# Editing a nanobody against a bacterial resolvase

The target was the N-terminal domain of a bacterial resolvase.

Target sequence: MFRAGLYARVSTDDQQTMPLQIRALREYTVRRGWMIALQVKEIGSGASERQLREKLLEAARRREIDVVLVWRLDRWGRSVADLLATLQELEHLGVGFVSLTEALDL

Starting nanobody, numbered sequentially: QVQLVESGGGLVRPGGSLRLSCAASGSIASIDFLGWYRQAPGKQRELVARISSSGRTYYADSVKGRFTISRDNAKNAVYLQMNSLKPEDTAVYYCNARDFGEPPGEYWGQGTQVTVSS

Backbone model:
């Protein structure tokens, strides 16, 4: 059974959509037969810092999760450079990365 | 579901080489992680080497510089080249696949014995 880390992020102007994002991530996890090991919710504007995302990266480094799940890539990465660096770290750790709305080849 | 079958194990003297093969019953091109694990008697199964779908590799410290993992997507095969073998490398070696696609799954081979002895 894979252990999933869920990451949800909405803008400060769009906070009421957080429950929809969380529901989609949790339903996807249940459908896949995964266990939810960690769920992180973050509220921020634009390219602002993703401080709480670090909790998921630390869980990956401690080998507490097998896969990270996000709604869209732009929920996870604040720039192309940031996205590439964090995805390469996850790949090095043997942790999967899944985006619900994009087909992703690492 | 994917079936994995290992081959290439055997008895070899210290300093020798072996090449393990893992044949998959289906396409491995989109499988997220392919790897080799080993288990010696009385010990827990440990990761030896892993290769991602993009070709990025990882090796346990105990085998770095001596072992090389590779994949051949056209042949649906994964290989472990083992050089400079030591008695400590004696174990059953298992092929593993982890796929986060649809459907997701983790698959194991039945294992192949590698024995390094004088």
């Amino acid at each position: 059974m894979f252990r999933a880390g869920l990451y949800a992020r909405v803008s400060t102007d769009d906070q009421q959509t957080m429950p929809l994002q969380i529901r989609a991530l949790r339903e996807y996890t249940v459908r896949r037969g995964w266990m939810i090991a960690l769920q992180v919710k973050e509220i921020g504007s634009g390219a602002s810092e993703r401080q709480l995302r670090e909790k998921l990266l630390e869980a990956a480094r401690r080998r507490e999760i097998d896969v990270v799940l996000v709604w869209r890539l732009d929920r996870w990465g604040r720039s192309v450079a940031d996205l590439l660096a964090t995805l390469q770290e996850l790949e090095h750790l043997g942790v999967g990365f899944v985006s619900l709305t994009e087909a992703l080849d690492l | 579901q994917v079936q994995l079958v290992e081959s290439g194990g055997g008895l070899v003297r210290p300093g020798g080489s072996l090449r393990l093969s893992c044949a998959a019953s289906g396409s491995i091109a989109s499988i997220d992680f392919l790897g080799w694990y080993r288990q010696a008697p009385g010990k827990q199964r440990e990761l030896v080497a892993r290769i991602s779908s993009s070709g990025r590799t990882y090796y346990a410290d105990s085998v770095k510089g001596r072992f090389t993992i590779s994949r051949d997507n056209a042949k649906n095969a994964v290989y472990l080249q083992m050089n400079s073998l030591k008695p400590e490398d004696t174990a059953v070696y298992y092929c593993n696949a982890r796929d986060f696609g649809e459907p997701p799954g983790e698959y194991w081979g039945q294992g192949t014995q590698v024995t390094v002895s004088s």

Every structure and binding outcome here was computed rather than measured.

## Trial 1: Arg50→Glu and Arg56→Lys

In the binder's CDR2, Arg50 hydrogen-bonded to the target's His92 backbone, touched Gly94 and sat near the like-charged Arg63. Binder Arg56 formed a salt bridge with target Glu91. The predicted verdict on binding: much worse. No reliable pose emerged, so any relief of charge repulsion apparently failed to cover the losses.

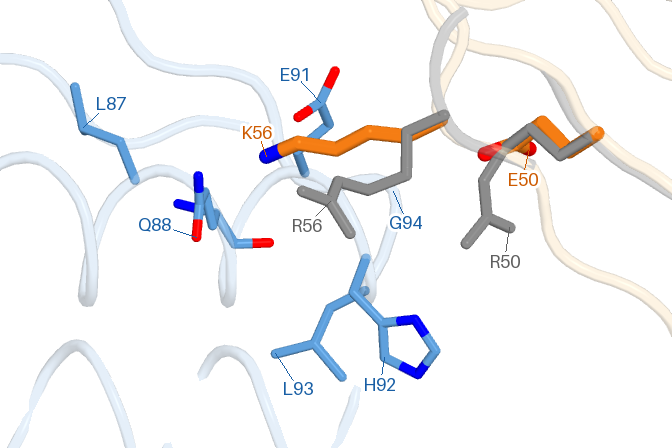
Arg50→Glu and Arg56→Lys overlaid on the parent pose near target Glu91 and His92, with old side chains gray, new ones orange and target residues blue. Dashes in these pictures mark polar contacts in a single prediction; the text follows the consensus of the predictions, so the two can differ.

## Trial 2: Arg56→Asn and Phe100→Trp

Binder Arg56 paired with target Glu91, while CDR3's Phe100 nestled against target Phe2, Trp34, Asp66, Val67 and Gly96. The predicted effect of these edits was far weaker binding. The placement became uncertain. Tryptophan may have crowded this largely hydrophobic patch, though losing the salt bridge could also have mattered.

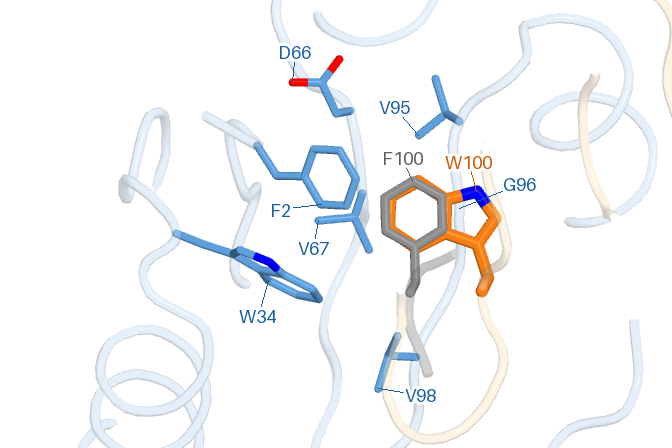
Phe100→Trp near target Phe2, Trp34 and Val67.

## Trial 3: Ser53→Ile and Glu102→Arg

Binder Ser53, in CDR2, had no lasting contact, and CDR3's Glu102 made a salt bridge with target Arg32. With both edited, the complex was predicted to form far less readily. No convincing pose showed why, although the charge reversal removed an attraction to Arg32.

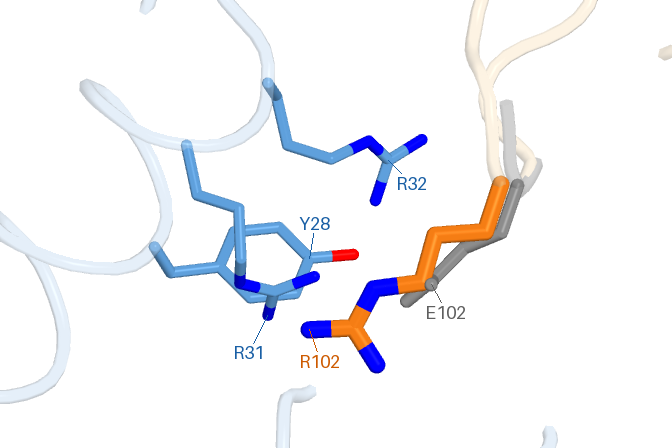
Glu102→Arg overlaid on the parent pose near target Tyr28, Arg31 and Arg32.

## Trial 4: Ser54→Trp and Pro104→Val

Binder Ser54 hydrogen-bonded to target Glu91, and CDR3's Pro104 rested on target Phe2, Arg32 and Trp34. The variant performed far worse than the parent sequence in the prediction. It found no settled position, perhaps because it gave up both a small hydrogen-bond donor and a loop-stiffening ring.

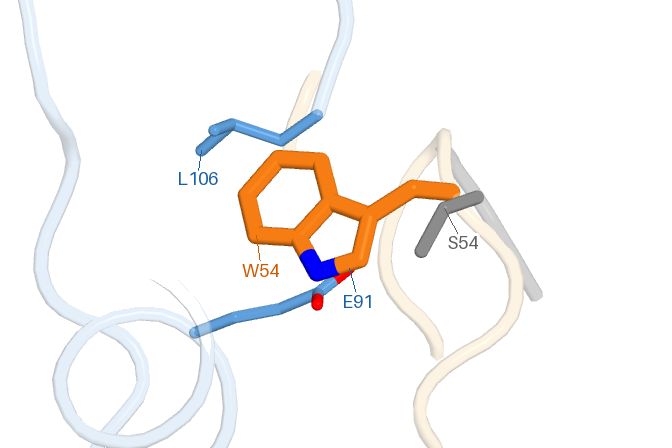
Ser54→Trp overlaid on the parent pose near target Glu91 and Leu106.

## Trial 5: Ser54→Val and Arg98→Lys

Binder Ser54 bonded to target Glu91. CDR3's Arg98 lay against target Phe2, formed a salt bridge with Asp66 and hydrogen-bonded to the Gly94 backbone. Once these edits were made, the modelled interaction was severely undermined. The pose was unresolved. Valine lacks serine's hydroxyl, and lysine lacks arginine's flat, multiply bonding tip, so either could have been responsible.

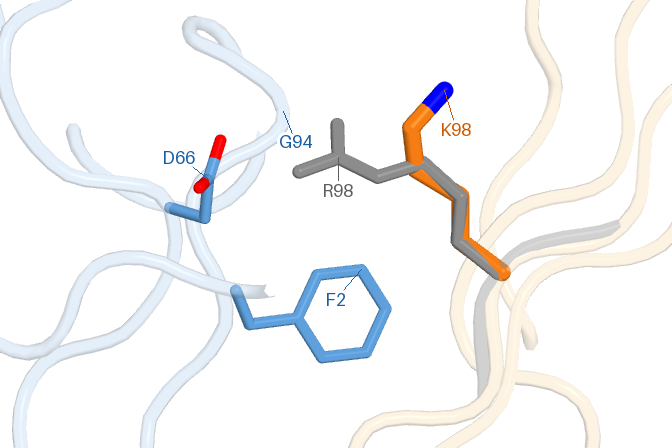
Arg98→Lys overlaid on the parent pose near target Phe2, Asp66 and Gly94.

## Trial 6: Arg56→Tyr and Glu102→Arg

Binder Arg56 and Glu102 held salt bridges to target Glu91 and Arg32, respectively. After the edits, the modelled interface was plausibly more stable, and this variant became the parent sequence.

Tyr56 packed against target His92, and Arg102 hydrogen-bonded to the backbone of target Ser99 and Leu100, while binder Phe100 lost touch with target Asp66. Ring packing and backbone bonds may have outweighed both salt bridges. Arg102 had also appeared in trial 3, so its effect seemed to depend on the accompanying edit.

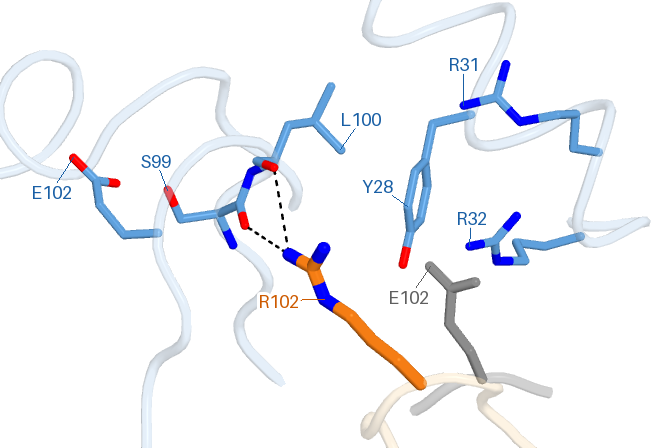
Glu102→Arg near target Arg32, Ser99 and Leu100.

## Trial 7: Tyr56→His and Glu106→Trp

Binder Tyr56 leaned on target His92, and CDR3's Glu106 on target Phe2. The computed verdict on binding: sharply worse. With no dependable pose, a smaller ring at 56 and excess bulk at 106 both remained possible causes.

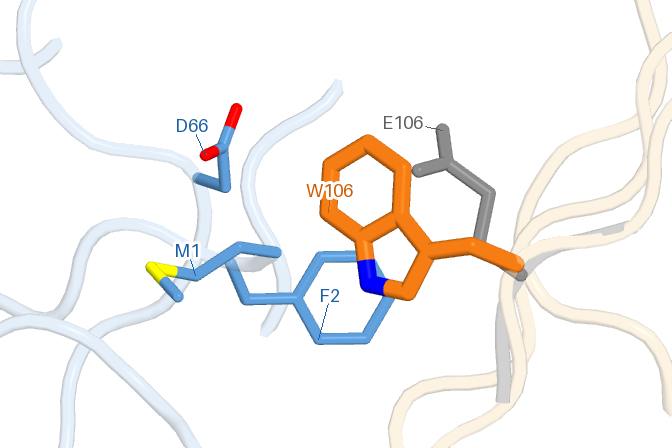
Glu106→Trp overlaid on the parent pose near target Met1, Phe2 and Asp66.

## Trial 8: Phe33→Tyr and Ser52→Val

CDR1's Phe33 packed against target Glu91, Gly94 and Val95, and CDR2's Ser52 hydrogen-bonded to Glu91. The expected effect was much weaker binding. The model could not place the binder with confidence. Valine removed a hydrogen-bonding group, and tyrosine's hydroxyl may have fitted poorly in a snug spot.

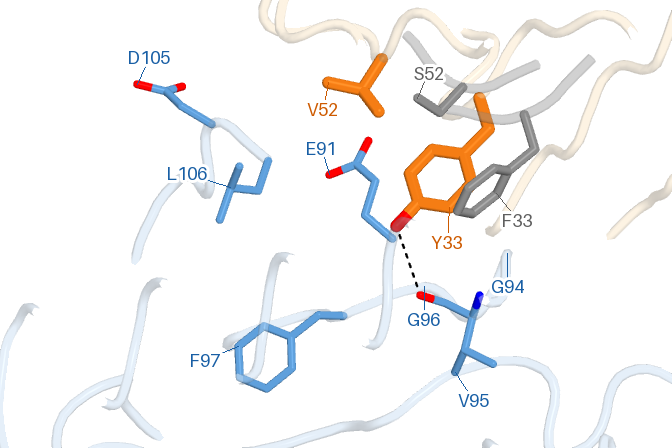
Phe33→Tyr and Ser52→Val near target Glu91, Gly94 and Val95.

## Trial 9: Pro103→Asn

Binder Pro103, in CDR3, made no steady target contact. With asparagine there, the complex was predicted to form more readily, and the edit was carried forward.

Asn103 made no steady contact either, but other binder residues shifted. Tyr56 gained packing on target Glu91, Arg98 bonded to the Gly94 backbone, and Phe100 regained Asp66. Arg50 lost a bond to the target's Leu93 backbone, and Pro104 lost contact with Trp34. Removing proline's constraint may have let the loop settle better.

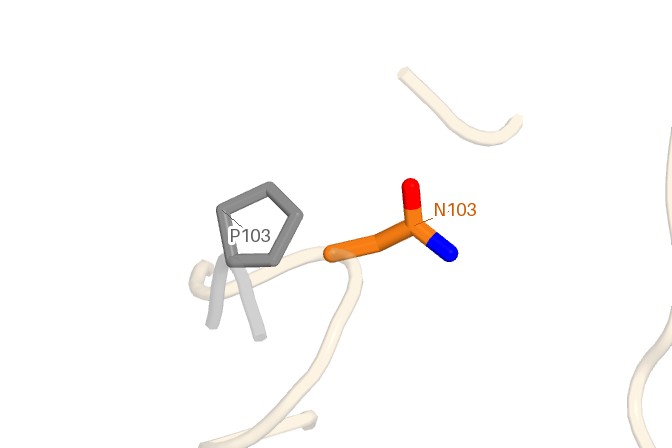
Pro103→Asn, with no target residue close enough to draw.

## Trial 10: Arg98→Pro

Binder Arg98 engaged target Phe2, Asp66 and Gly94. The proline variant was predicted to perform far worse than the parent sequence. No credible pose remained. This single edit showed that the position mattered, probably because proline cannot supply those polar bonds and may also distort the base of CDR3.

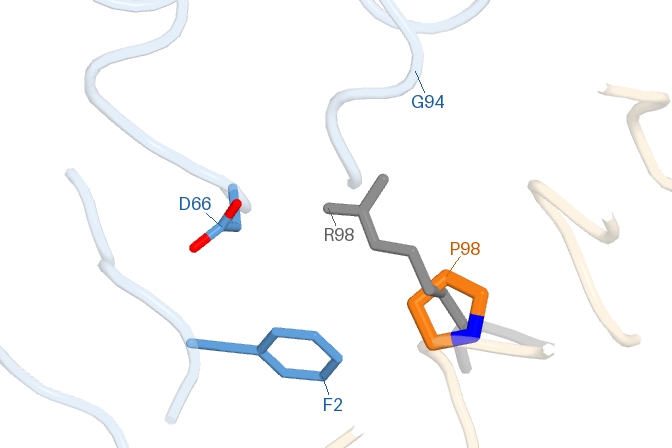
Arg98→Pro overlaid on the parent pose near target Phe2, Asp66 and Gly94.

## Trial 11: Arg98→Lys and Phe100→Leu

Binder Arg98 paired with target Asp66, beside Phe100 on the patch around target Phe2, Trp34 and Val67. These edits badly undermined the predicted interaction. The binding geometry was unclear. Keeping charge and hydrophobicity was apparently not enough, suggesting that shape mattered at one or both positions.

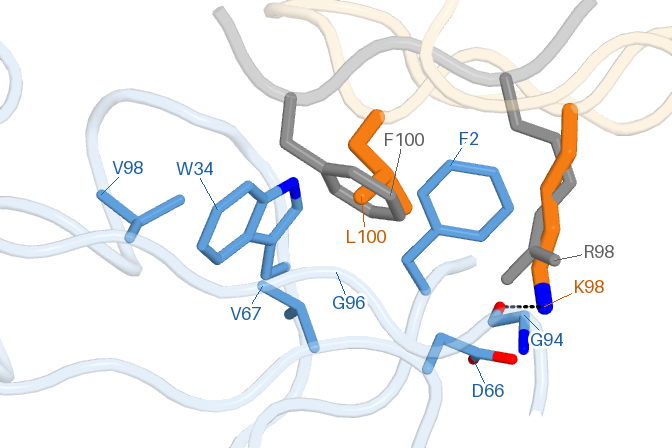
Phe100→Leu and Arg98→Lys near target Phe2, Trp34, Asp66 and Val67.

## Trial 12: Ser53→Ile and Gly105→His

Binder Ser53 had no persistent contact, and CDR3's Gly105 only grazed target Phe2. The edited interface was plausibly more stable in the model, and both edits joined the parent sequence.

Ile53 just brushed target Glu91, and His105 brushed Phe2. Elsewhere in the binder, Ser54 added a backbone hydrogen bond to Glu91, Tyr56 bonded to target Gln88, and Arg50 switched from the His92 backbone to that of Leu93. Arg98 lost its bond to target Gly94, and Phe100 its contact with Trp34. The benefit may have come indirectly, from reseating CDR2. Ile53, like Arg102, fared differently than in trial 3.

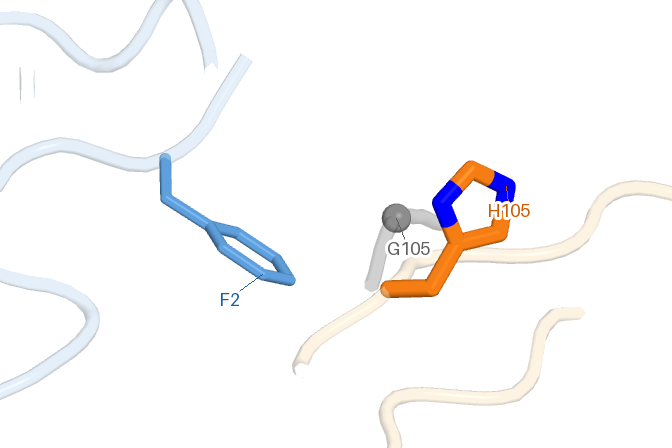
Gly105→His beside target Phe2.

## Trial 13: Ser52→Ile and Tyr58→His

Binder Ser52 hydrogen-bonded to target Glu91, and CDR2's Tyr58 now rested on target Arg63. The predicted verdict on binding: far worse. No trustworthy pose emerged. As in trial 8, losing Ser52's hydroxyl was a plausible cause, though it was not isolated.

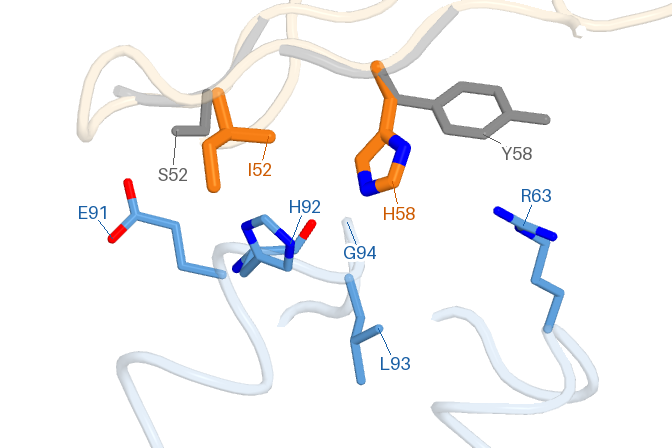
Tyr58→His and Ser52→Ile overlaid on the parent pose near target Arg63, Glu91 and His92.

## Trial 14: Ser54→Arg and Pro104→Ile

Binder Ser54 bonded to target Glu91 through both side chain and backbone, and Pro104 again touched target Trp34. The predicted effect of the edits was weaker binding.

Arg54 kept the backbone bond and added packing and a salt bridge with Glu91, while Ile104 reached target Phe2, Trp34 and Val98. These contacts did not explain the decline, but greater flexibility may have carried a cost.

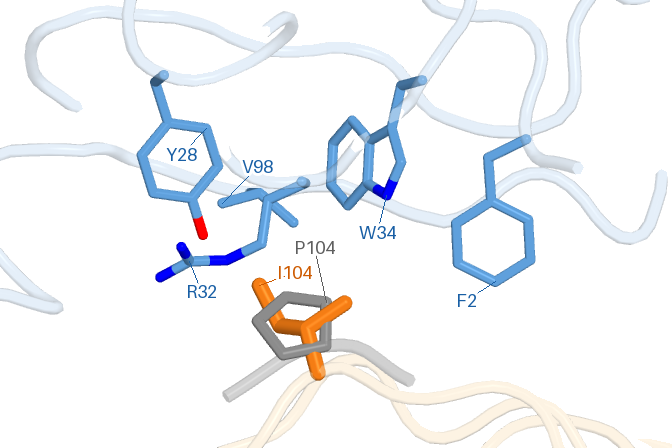
Pro104→Ile near target Phe2, Trp34 and Val98.

## Trial 15: Ser54→Lys and Gly101→Arg

Binder Ser54 gripped target Glu91, whereas CDR3's Gly101 had no steady contact. After both edits, the complex was expected to form less readily.

Lys54 kept the backbone bond, formed a salt bridge with Glu91 and bonded to the target's Leu106 backbone. Arg101 only skimmed target Leu104. Again the contacts left the result unexplained. Position 54 may prefer a short side chain, or the loop may have needed its glycine.

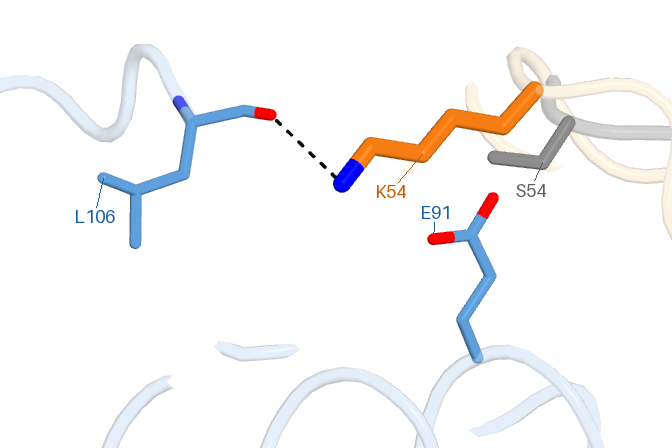
Ser54→Lys near target Glu91 and Leu106.

## Trial 16: Pro104→Trp and His105→Phe

Binder Pro104 sat against target Trp34, and His105 lightly touched target Phe2. This variant's predicted performance fell far below that of the parent sequence. Its pose was uncertain, possibly because neighboring bulky rings disrupted CDR3's shape.

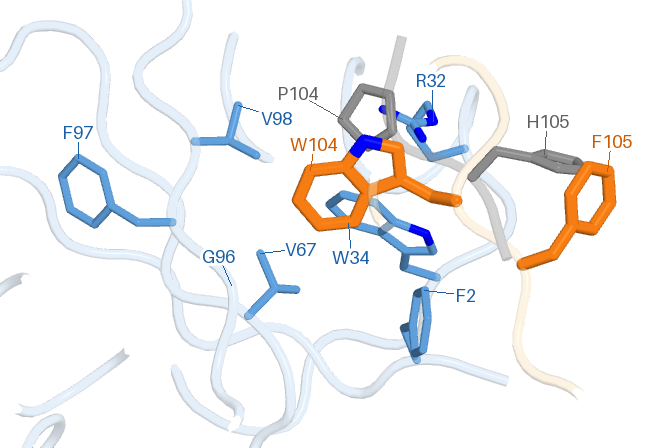
Pro104→Trp and His105→Phe near target Phe2, Arg32 and Trp34.

## What this target wants from a binder

The best design came from trial 12 and carried Ser53→Ile, Arg56→Tyr, Glu102→Arg, Pro103→Asn and Gly105→His. It was predicted to bind far better than the starting nanobody, with a confidently modelled interface.

Final sequence: QVQLVESGGGLVRPGGSLRLSCAASGSIASIDFLGWYRQAPGKQRELVARISISGYTYYADSVKGRFTISRDNAKNAVYLQMNSLKPEDTAVYYCNARDFGRNPHEYWGQGTQVTVSS

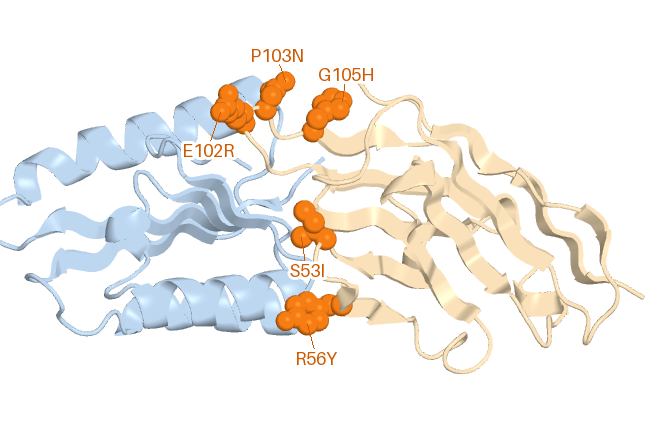
The final complex, with the target pale blue, the binder pale orange and the changed side chains as orange spheres.

Around the target's Gln88–His92 helix, the predictions favor small hydroxyl side chains at binder positions 52 and 54 to bond with Glu91, and tyrosine at 56 to cover Gln88, Glu91 and His92. Binder Phe33 and Arg50 pack around target Gly94, and Tyr58 rests on target Arg63.

In CDR3, they favor arginine at 98 for target Asp66 and Phe2, and phenylalanine at 100 for target Phe2, Val67, Gly96 and Val98. Binder Pro104 meets target Trp34, Glu106 meets Phe2, and Arg102 pairs with target Asp105 in the final model. Asparagine is preferred to proline at 103.

The predictions argue against proline at 98, larger residues at 52 or 54, and replacing Phe100 or Pro104, although only the first was tested alone. Extra contacts did not guarantee better predicted binding, and several of the retained edits sat at the margins of the interface.